The target is translation initiation factor IF-3 from the Terrabacteria group.

Target sequence: MMINDAIRAKEVLLIGNDGQQFGVKPLREALFIAQKEGLDLVMIAPTATPPVCKLLDYSKYRYEMQRKAKEAKKNQKIVELKEIRLTAVIDTHDFETKVRNGIKFLEHGDKLKISVRLPNRAPAILVQQGREVLTNFATKCALVGDPEKPIAHEGRFLSQILAPKKK

Starting minibinder: GPDDDDDDDDAWDAEQERRRREREEREEEEQFERMFEEVFQDDIDEIQALYARGLEAEGNAQLAAFWRKFEAYMRS

The predicted pose of the binder on its target:
């Protein structure tokens, strides 16, 4: 969101806090008016020419914007990315608990990133054990999710993303 | 022993939670921007066309109407 000093334009079409019309104003003048009134200058229509800006309390506006976005999410399914972290030497009970949680995430339609954090200077056998943990996890989730890509090794982490199957 | 990585795990978890929150906030802003365009882009285009034609009084009237529509939308 472009606000105050982040705005880049020569002129703006300015709307006051109470709906007062200021018309087209040079950016410098719009910023001065905002400062004088103790408000923020917020670019609400950046693609317009000139851009449309409004004087408002940005914290309040952001709250209202987030509320509207959350209401729209309620009416549509949005895929989230959940993460479950494992170790290369995870015991059976903890493994099964995490698989059960992973299945729940996939059943809800979320993507699942499964990862193994390797210790510093992990020997090759421990890296292979970590790959086996991730492979076994994906196998246990196979009814509800599929790997998107092979296991990735990035820094100290082995990871893989499971995508939910269609319902 | 193997527990000497515990502080790194806590820092990793905290960083992942921070990144998740930032991603969620960014996604909410993007969702709102799409909704705003769906509802108001035609109104904005009309206002801009009036000003481009030099019809300032008509542009001001439509901008006032847009503001009332926008306020009602935000309260709904």
């Amino acid at each position: 969101m472009m606000i105050n000093d982040a705005i880049r334009a020569k002129e703006v079409l300015l709307i006051g806090n109470d709906g007062q019309q200021f018309g087209v104003k040079p950016l410098r003048e719009a910023l001065f008016i905002a400062q004088k009134e103790g408000l923020d200058l917020v670019m609400i229509a950046p693609t317009a020419t000139p851009p449309v800006c409004k004087l408002l309390d940005y914290s309040k506006y952001r709250y209202e914007m987030q509320r509207k976005a959350k209401e729209a999410k309620k009416n549509q399914k949005i895929v989230e990315l959940k993460e479950i972290r494992l170790t290369a030497v995870i015991d059976t009970h903890d493994f099964e608990t995490k698989v059960r949680n992973g299945i729940k995430f996939l059943e809800h339609g979320d993507k699942l990133k499964i990862s193994v954090r390797l210790p510093n200077r992990a020997p090759a056998i421990l890296v292979q054990q970590g790959r086996e943990v991730l492979t076994n996890f994906a196998t246990k989730c196979a009814l509800v999710g599929d790997p998107e890509k092979p296991i990735a090794h990035e820094g100290r982490f082995l990871s893989q993303i499971l995508a939910p199957k269609k319902k | 022993g193997p527990d000497d990585d515990d502080d790194d795990d806590d820092a990793w978890d905290a960083e992942q939670e921070r990144r998740r929150r930032e991603r969620e906030e960014r996604e909410e802003e993007e969702q709102f921007e799409r909704m705003f365009e769906e509802v108001f882009q035609d109104d904005i285009d009309e206002i801009q066309a009036l000003y481009a034609r030099g019809l300032e009084a008509e542009g001001n009237a439509q901008l006032a109407a847009f503001w009332r529509k926008f306020e009602a939308y935000m309260r709904s």

All structures and effects on binding described here are computed estimates that have not been tested by experiment.

## Step 1: position 52

The mutation under evaluation is A to K at position 52, and the resulting binder is predicted to hold the target more tightly than the starting design. This residue lies in the binder's first helix and makes no steady contact with the target as either alanine or lysine. Elsewhere, binder Q41 gains a hydrogen bond to target T47, and binder L63 reaches target V52. Any benefit is presumably indirect, since the lysine has no contacts to explain it. This variant becomes the template, the design on which further mutations are made.

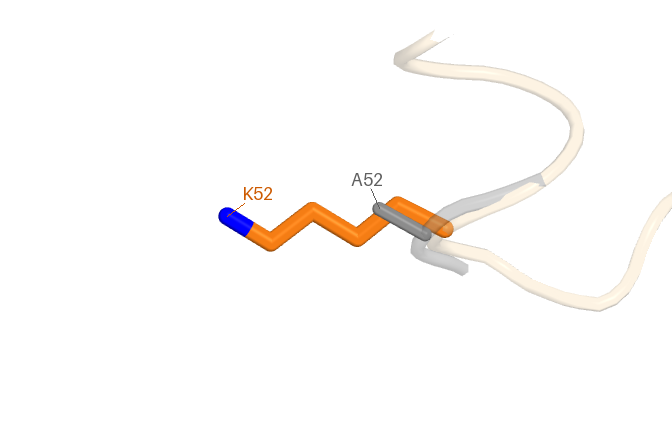
A to K at binder position 52, with the old side chain in gray, the new one in orange, and no target residue (blue in the close-ups) near enough to be drawn. The close-ups each come from a single predicted structure, whose polar contacts are dashed; the text goes by what most predictions agree on, which may be fewer bonds.

## Step 2: position 63

In the modeled complex, L to F at position 63 reduces affinity by a wide margin. The leucine, in the second helix, rests against target L13, I15, Q21 and V52. Phenylalanine keeps I15 and V52 but gives up L13 and Q21. Binder Q31, F36 and W67 also lose touch with target A69, A45 and I15, respectively. The ring is hydrophobic, as leucine is, so its size and flat shape are the likely difficulty. The template keeps L63.

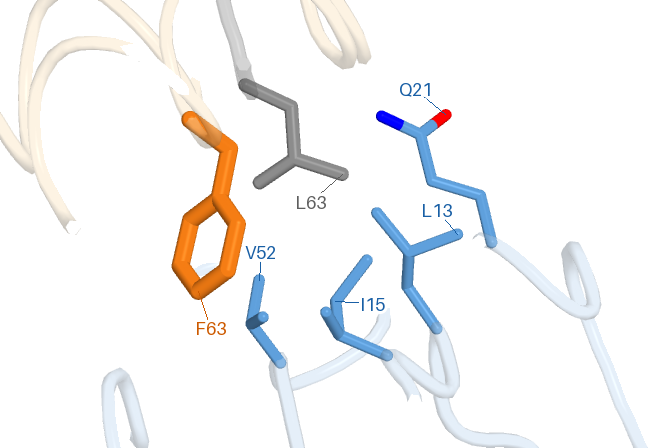
L to F at binder position 63, with target L13, I15, Q21 and V52.

## Step 3: positions 25 and 75

Together, E to R at position 25 and R to K at position 75 are expected to lower affinity sharply. In the template, E25 of the first helix forms a salt bridge with target R62, while R75 of the second only grazes target R67. The variant cannot be placed reliably on the target. Setting one arginine opposite another is a plausible cause, but neither mutation is tested alone, and both are dropped.

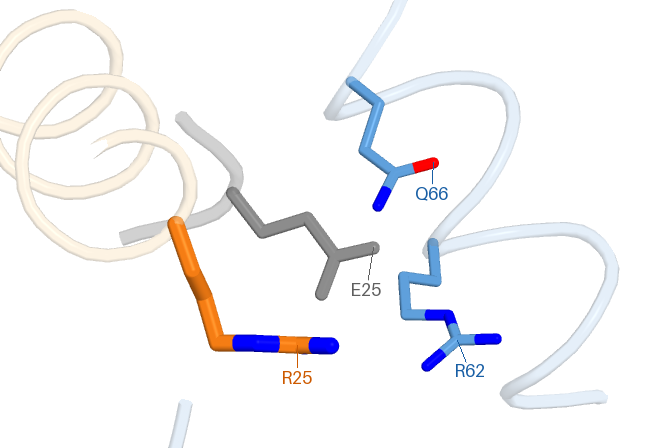
E to R at binder position 25, with target R62 and Q66.

## Step 4: position 32

For F to R at position 32, the prediction is much weaker affinity. The phenylalanine projects from the first helix onto M65 and K68 of a target helix, where its ring can cover nonpolar side-chain carbons. With arginine, no dependable binding arrangement emerges. Losing that cover and bringing a positive charge near target K68 could both contribute. F32 stays.

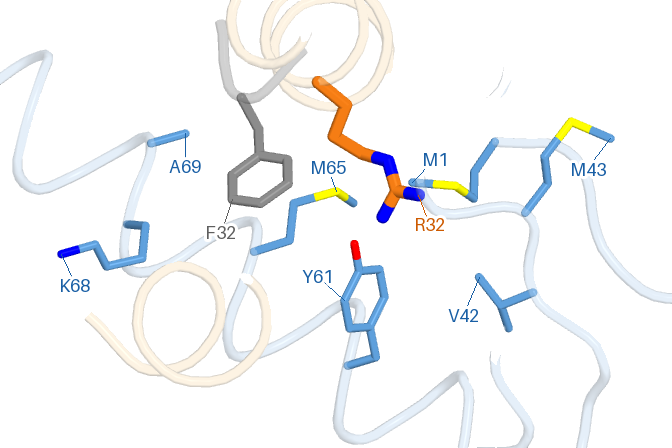
F to R at binder position 32, laid onto the template's pose, with target M1, V42, M43, Y61, M65, K68 and A69.

## Step 5: position 28

E to K at position 28 greatly weakens predicted binding. The glutamate, in the first helix, lies against target K70, and the lysine variant has no well-defined position on the target. Although the original contact is not a salt bridge, this target helix is rich in lysine and arginine, so reversing the binder's charge probably brings repulsion. The template retains E28.

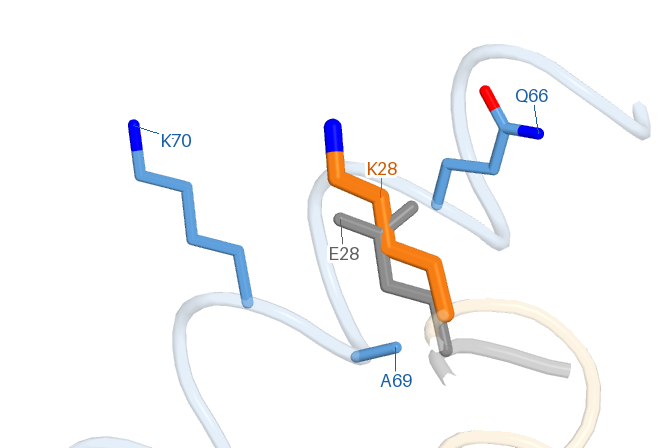
E to K at binder position 28, with target Q66, A69 and K70.

## Step 6: positions 51 and 76

Combining Y to W at position 51 with S to Y at position 76 seems to hurt binding badly in the model. Binder Y51, in the first helix, touches L13 on a target strand. S76, at the binder's C-terminal tip, hydrogen bonds to target K68 through both backbone and side chain. The variant's placement is too uncertain to yield new contacts. Either larger ring might be hard to accommodate, but their effects cannot be separated. Neither is kept.

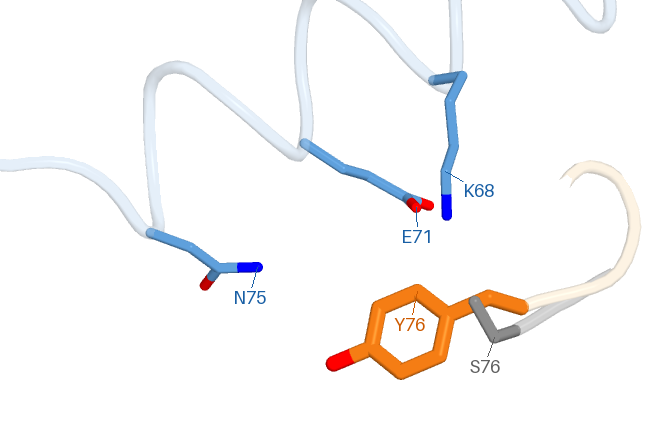
S to Y at binder position 76, with target K68, E71 and N75.

## Step 7: position 32

Here the mutation is F to Y at position 32, and the result is a looser predicted binder than the template. The ring leaves target M65 and K68, instead touching target M1 and hydrogen bonding to the backbone of target I44. Binder F36 gains contact with target I44 and binder Q48 bonds to the backbone of target P50, while binder L63 loses target V52.

The new hydrogen bonds evidently do not compensate. Taken with the arginine of step 4, this suggests that the site prefers a wholly nonpolar side chain. The template is unchanged.

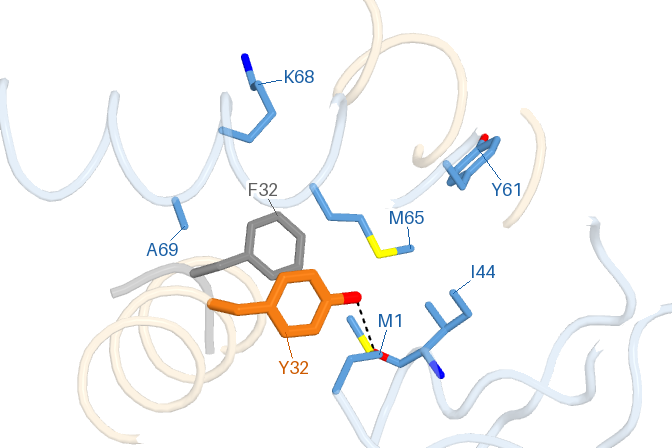
F to Y at binder position 32, with target M1, I44, Y61, M65, K68 and A69.

## Step 8: position 51

The variant with Y to A at position 51 shows a large loss of computed affinity. Alanine removes the ring that meets target L13, and the binder no longer settles into a credible pose. The tyrosine may matter for that contact, for supporting the binder's own helices, or for both. Y51 remains.

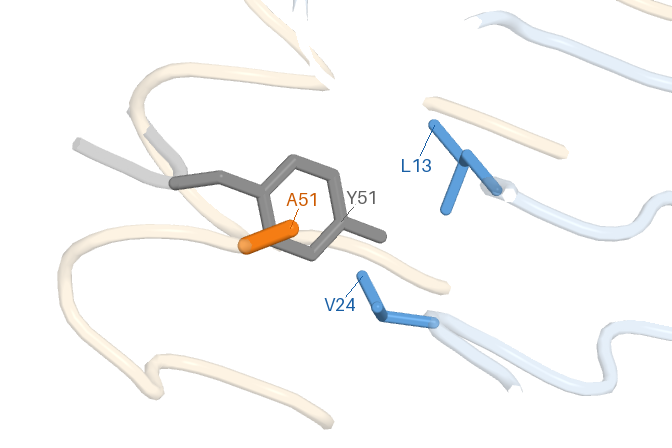
Y to A at binder position 51, with target L13 and V24.

## Step 9: position 67

W to I at position 67 is expected to raise affinity for the target. The tryptophan, in the second helix, spans target I15, I44 and K54, whereas isoleucine touches only I15. Nearby, binder F70 now reaches target I44, binder E71 meets target K54, and the backbone of binder N60 hydrogen bonds to target Q21. A smaller hydrophobic residue may let the rest of this helix sit closer to the target strands.

The gain comes despite losing the salt bridge from binder E25 to target R62 and the contacts of binder Y51 and L63 with target L13 and V52, respectively. The importance of Y51 may therefore extend beyond touching L13. I67 enters the template.

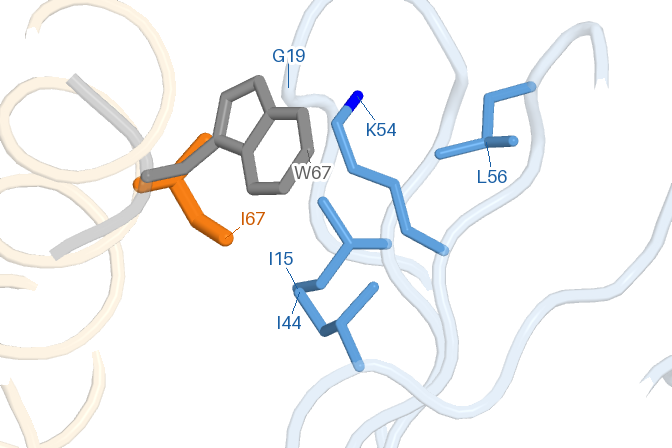
W to I at binder position 67, with target I15, G19, I44, K54 and L56.

## Step 10: position 67

With I to L at position 67, predicted affinity stays about as it is. Leucine meets target I15 just as isoleucine does, and binder E71 loses its contact with target K54 at no evident cost. The site appears to accept a medium-sized aliphatic side chain with either branching pattern. The template keeps isoleucine.

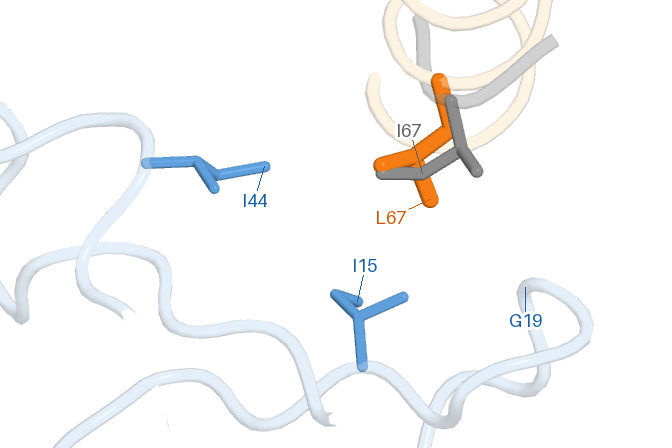
I to L at binder position 67, with target I15, G19 and I44.

## Step 11: positions 29 and 66

E to A at position 29, paired with F to E at position 66, severely weakens modeled binding. In the template, E29 of the first helix hydrogen bonds to the backbone of target M1, and F66 of the second rests on target I44. No trustworthy complex is obtained for the variant. Alanine cannot make that side-chain bond, and glutamate puts a charge against a hydrophobic residue, so either could be responsible. Both are discarded.

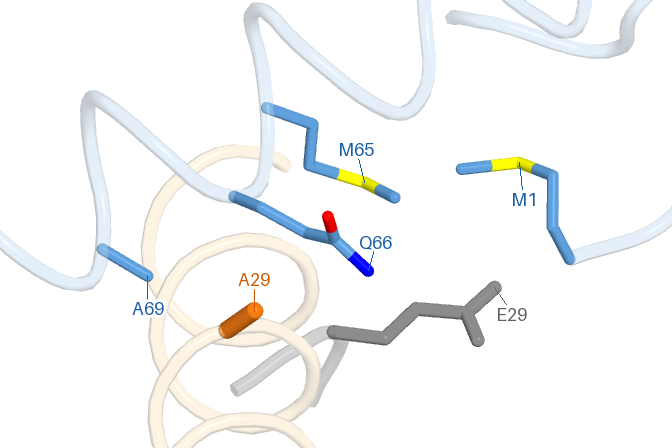
E to A at binder position 29, laid onto the template's pose, with target M1, M65, Q66 and A69.

## Step 12: position 36

F to D at position 36 appears very harmful to predicted binding. The phenylalanine, in the first helix, covers A45 on a target strand, and the aspartate variant finds no convincing fit. A short, charged side chain is costly to bury and favors helices poorly, which may explain the loss. F36 is retained.

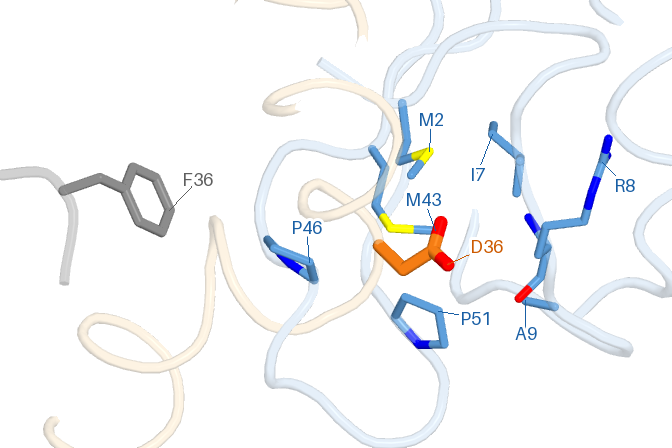
F to D at binder position 36, laid onto the template's pose, with target M2, I7, R8, A9, M43, P46 and P51.

## Step 13: positions 21 and 48

This step evaluates R to K at position 21 with Q to Y at position 48, and the binder is predicted to be tighter than the template. Both lie in the first helix, where position 21 has no lasting target contact before or after. Binder Q48 touches target A48 and hydrogen bonds to the backbone of target T49. Tyrosine spreads across target L13, A48, T49, P50 and V52, and bonds to the backbone of P50.

Binder E25 regains its salt bridge with target R62, while binder E28 and I67 pick up target K70 and G19, respectively. Binder I44 loses target A45 and A48, and binder L63 loses target I15. A ring that covers nonpolar surface while offering a hydrogen bond is the likelier source of the gain, though it is not tested alone. Both mutations are carried forward.

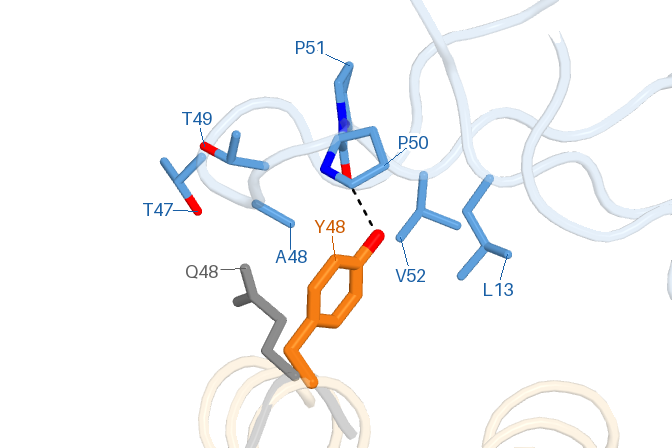
Q to Y at binder position 48, with target L13, T47, A48, T49, P50, P51 and V52.

## Step 14: position 63

For the modeled complex, L to N at position 63 is a strongly affinity-reducing mutation. Leucine contacts target L13 and Q21, but asparagine moves to I15 and G19, hydrogen bonding to the G19 backbone. The whole binder shifts. Its Y51 reaches target G23, while its F36, N60 and I67 lose target A45, Q21 and I15, respectively. As with phenylalanine, replacing leucine seems to disturb the seating of both helices. L63 stays.

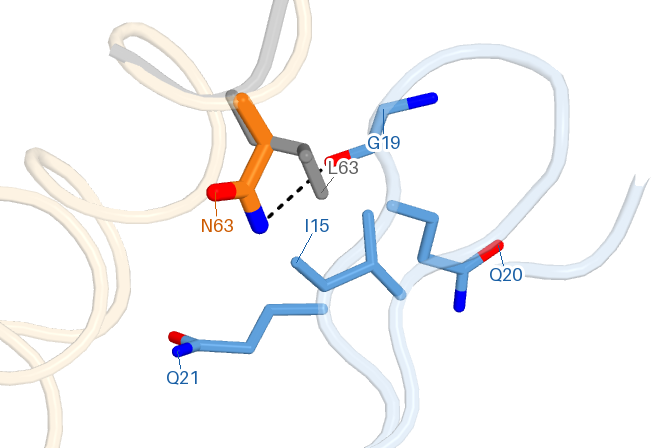
L to N at binder position 63, with the old binder laid onto the new pose and target I15, G19, Q20 and Q21 drawn.

## Step 15: position 41

Q to K at position 41 is expected to leave affinity essentially intact. The glutamine, in the first helix, hydrogen bonds to T47 in a target loop, whereas lysine finds no stable partner. That bond, which appeared in step 1, thus seems to contribute little here. The template keeps Q41.

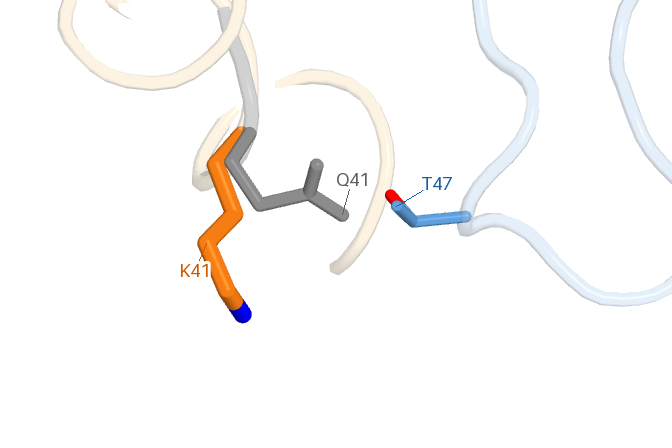
Q to K at binder position 41, with target T47.

## Step 16: positions 63 and 64

For L to Y at position 63 with A to G at position 64, computed affinity falls steeply. Tyrosine keeps leucine's contacts with target L13 and Q21, adds G23, and hydrogen bonds to the target backbone at L14, F22 and G23. Position 64 only brushes target Q21 in either form. Binder Q31, I44 and F66 gain contacts with target Q76, V52 and I15, respectively, but binder Y48 loses target A48 and V52, and F66 leaves target I44.

The bulky ring may unseat those hydrophobic contacts, and glycine may destabilize the second helix, so the cause is unresolved. Neither mutation is adopted.

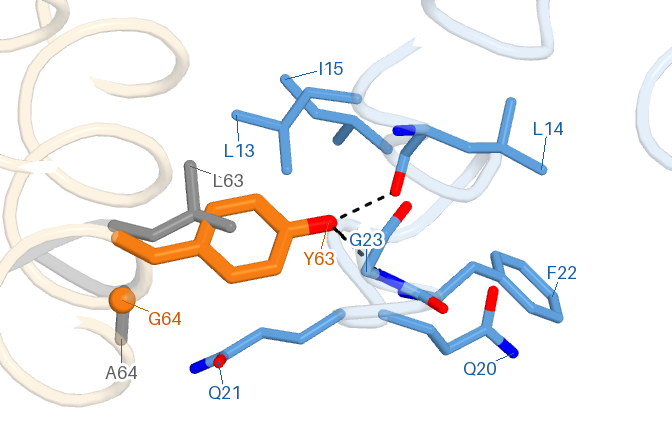
L to Y at binder position 63 and A to G at position 64, with target L13, L14, I15, Q20, Q21, F22 and G23.

## Step 17: positions 6 and 73

D to G at position 6, together with Y to W at position 73, has little effect on predicted binding. Position 6, early in the first helix, stays clear of steady target contact. At position 73, in the second helix, tryptophan lies against target K68 and keeps the backbone hydrogen bond to it, just as tyrosine does. Binder F32 also gains target Y61. Either ring appears able to cover the lysine's aliphatic stem. The template is left as it is.

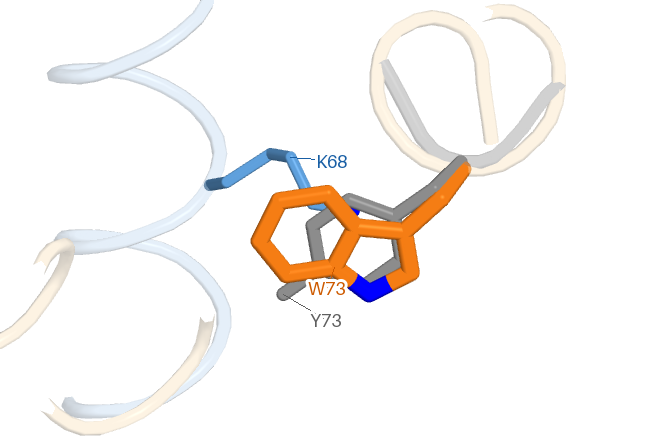
Y to W at binder position 73, with target K68.

## The resulting design

The best design is the template from step 13, carrying R to K at position 21, Q to Y at position 48, A to K at position 52 and W to I at position 67. Its interface is modeled with confidence, and it is predicted to bind far better than the starting design.

Final sequence: GPDDDDDDDDAWDAEQERRRKEREEREEEEQFERMFEEVFQDDIDEIYALYKRGLEAEGNAQLAAFIRKFEAYMRS

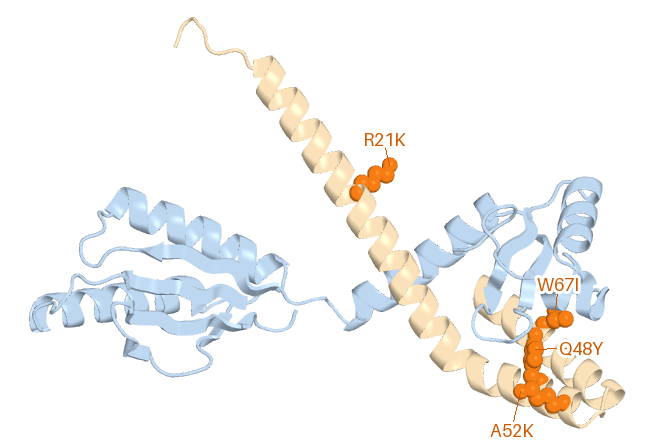
The whole final complex, with the target in pale blue, the binder in pale orange and the side chains that differ from the start as orange spheres.

## What the target wants

The predictions favor well-fitted hydrophobic side chains against the target's strands and the adjoining helix. On the binder, that means F32 against target M65, F36 against target I44 and A45, leucine at position 63 against target L13 and Q21, and isoleucine or leucine at position 67 against target I15. Tyrosine is favored over alanine at position 51 and, on the evidence of a paired mutation, over glutamine at position 48, where it covers the target's A48 to P50 loop.

Facing the target's basic helix, the predictions favor keeping binder E28 and probably E25. Binder E29, F66 and S76 are worth preserving too, although each is changed only in a pair. Positions 41 and 73 appear more tolerant.

The models argue against positive charge opposite target K70 and probably R62, polar groups at binder positions 32 and 36, and aromatic or polar replacements for binder L63. Extra hydrogen bonds are not expected to help when they come at the cost of the hydrophobic fit.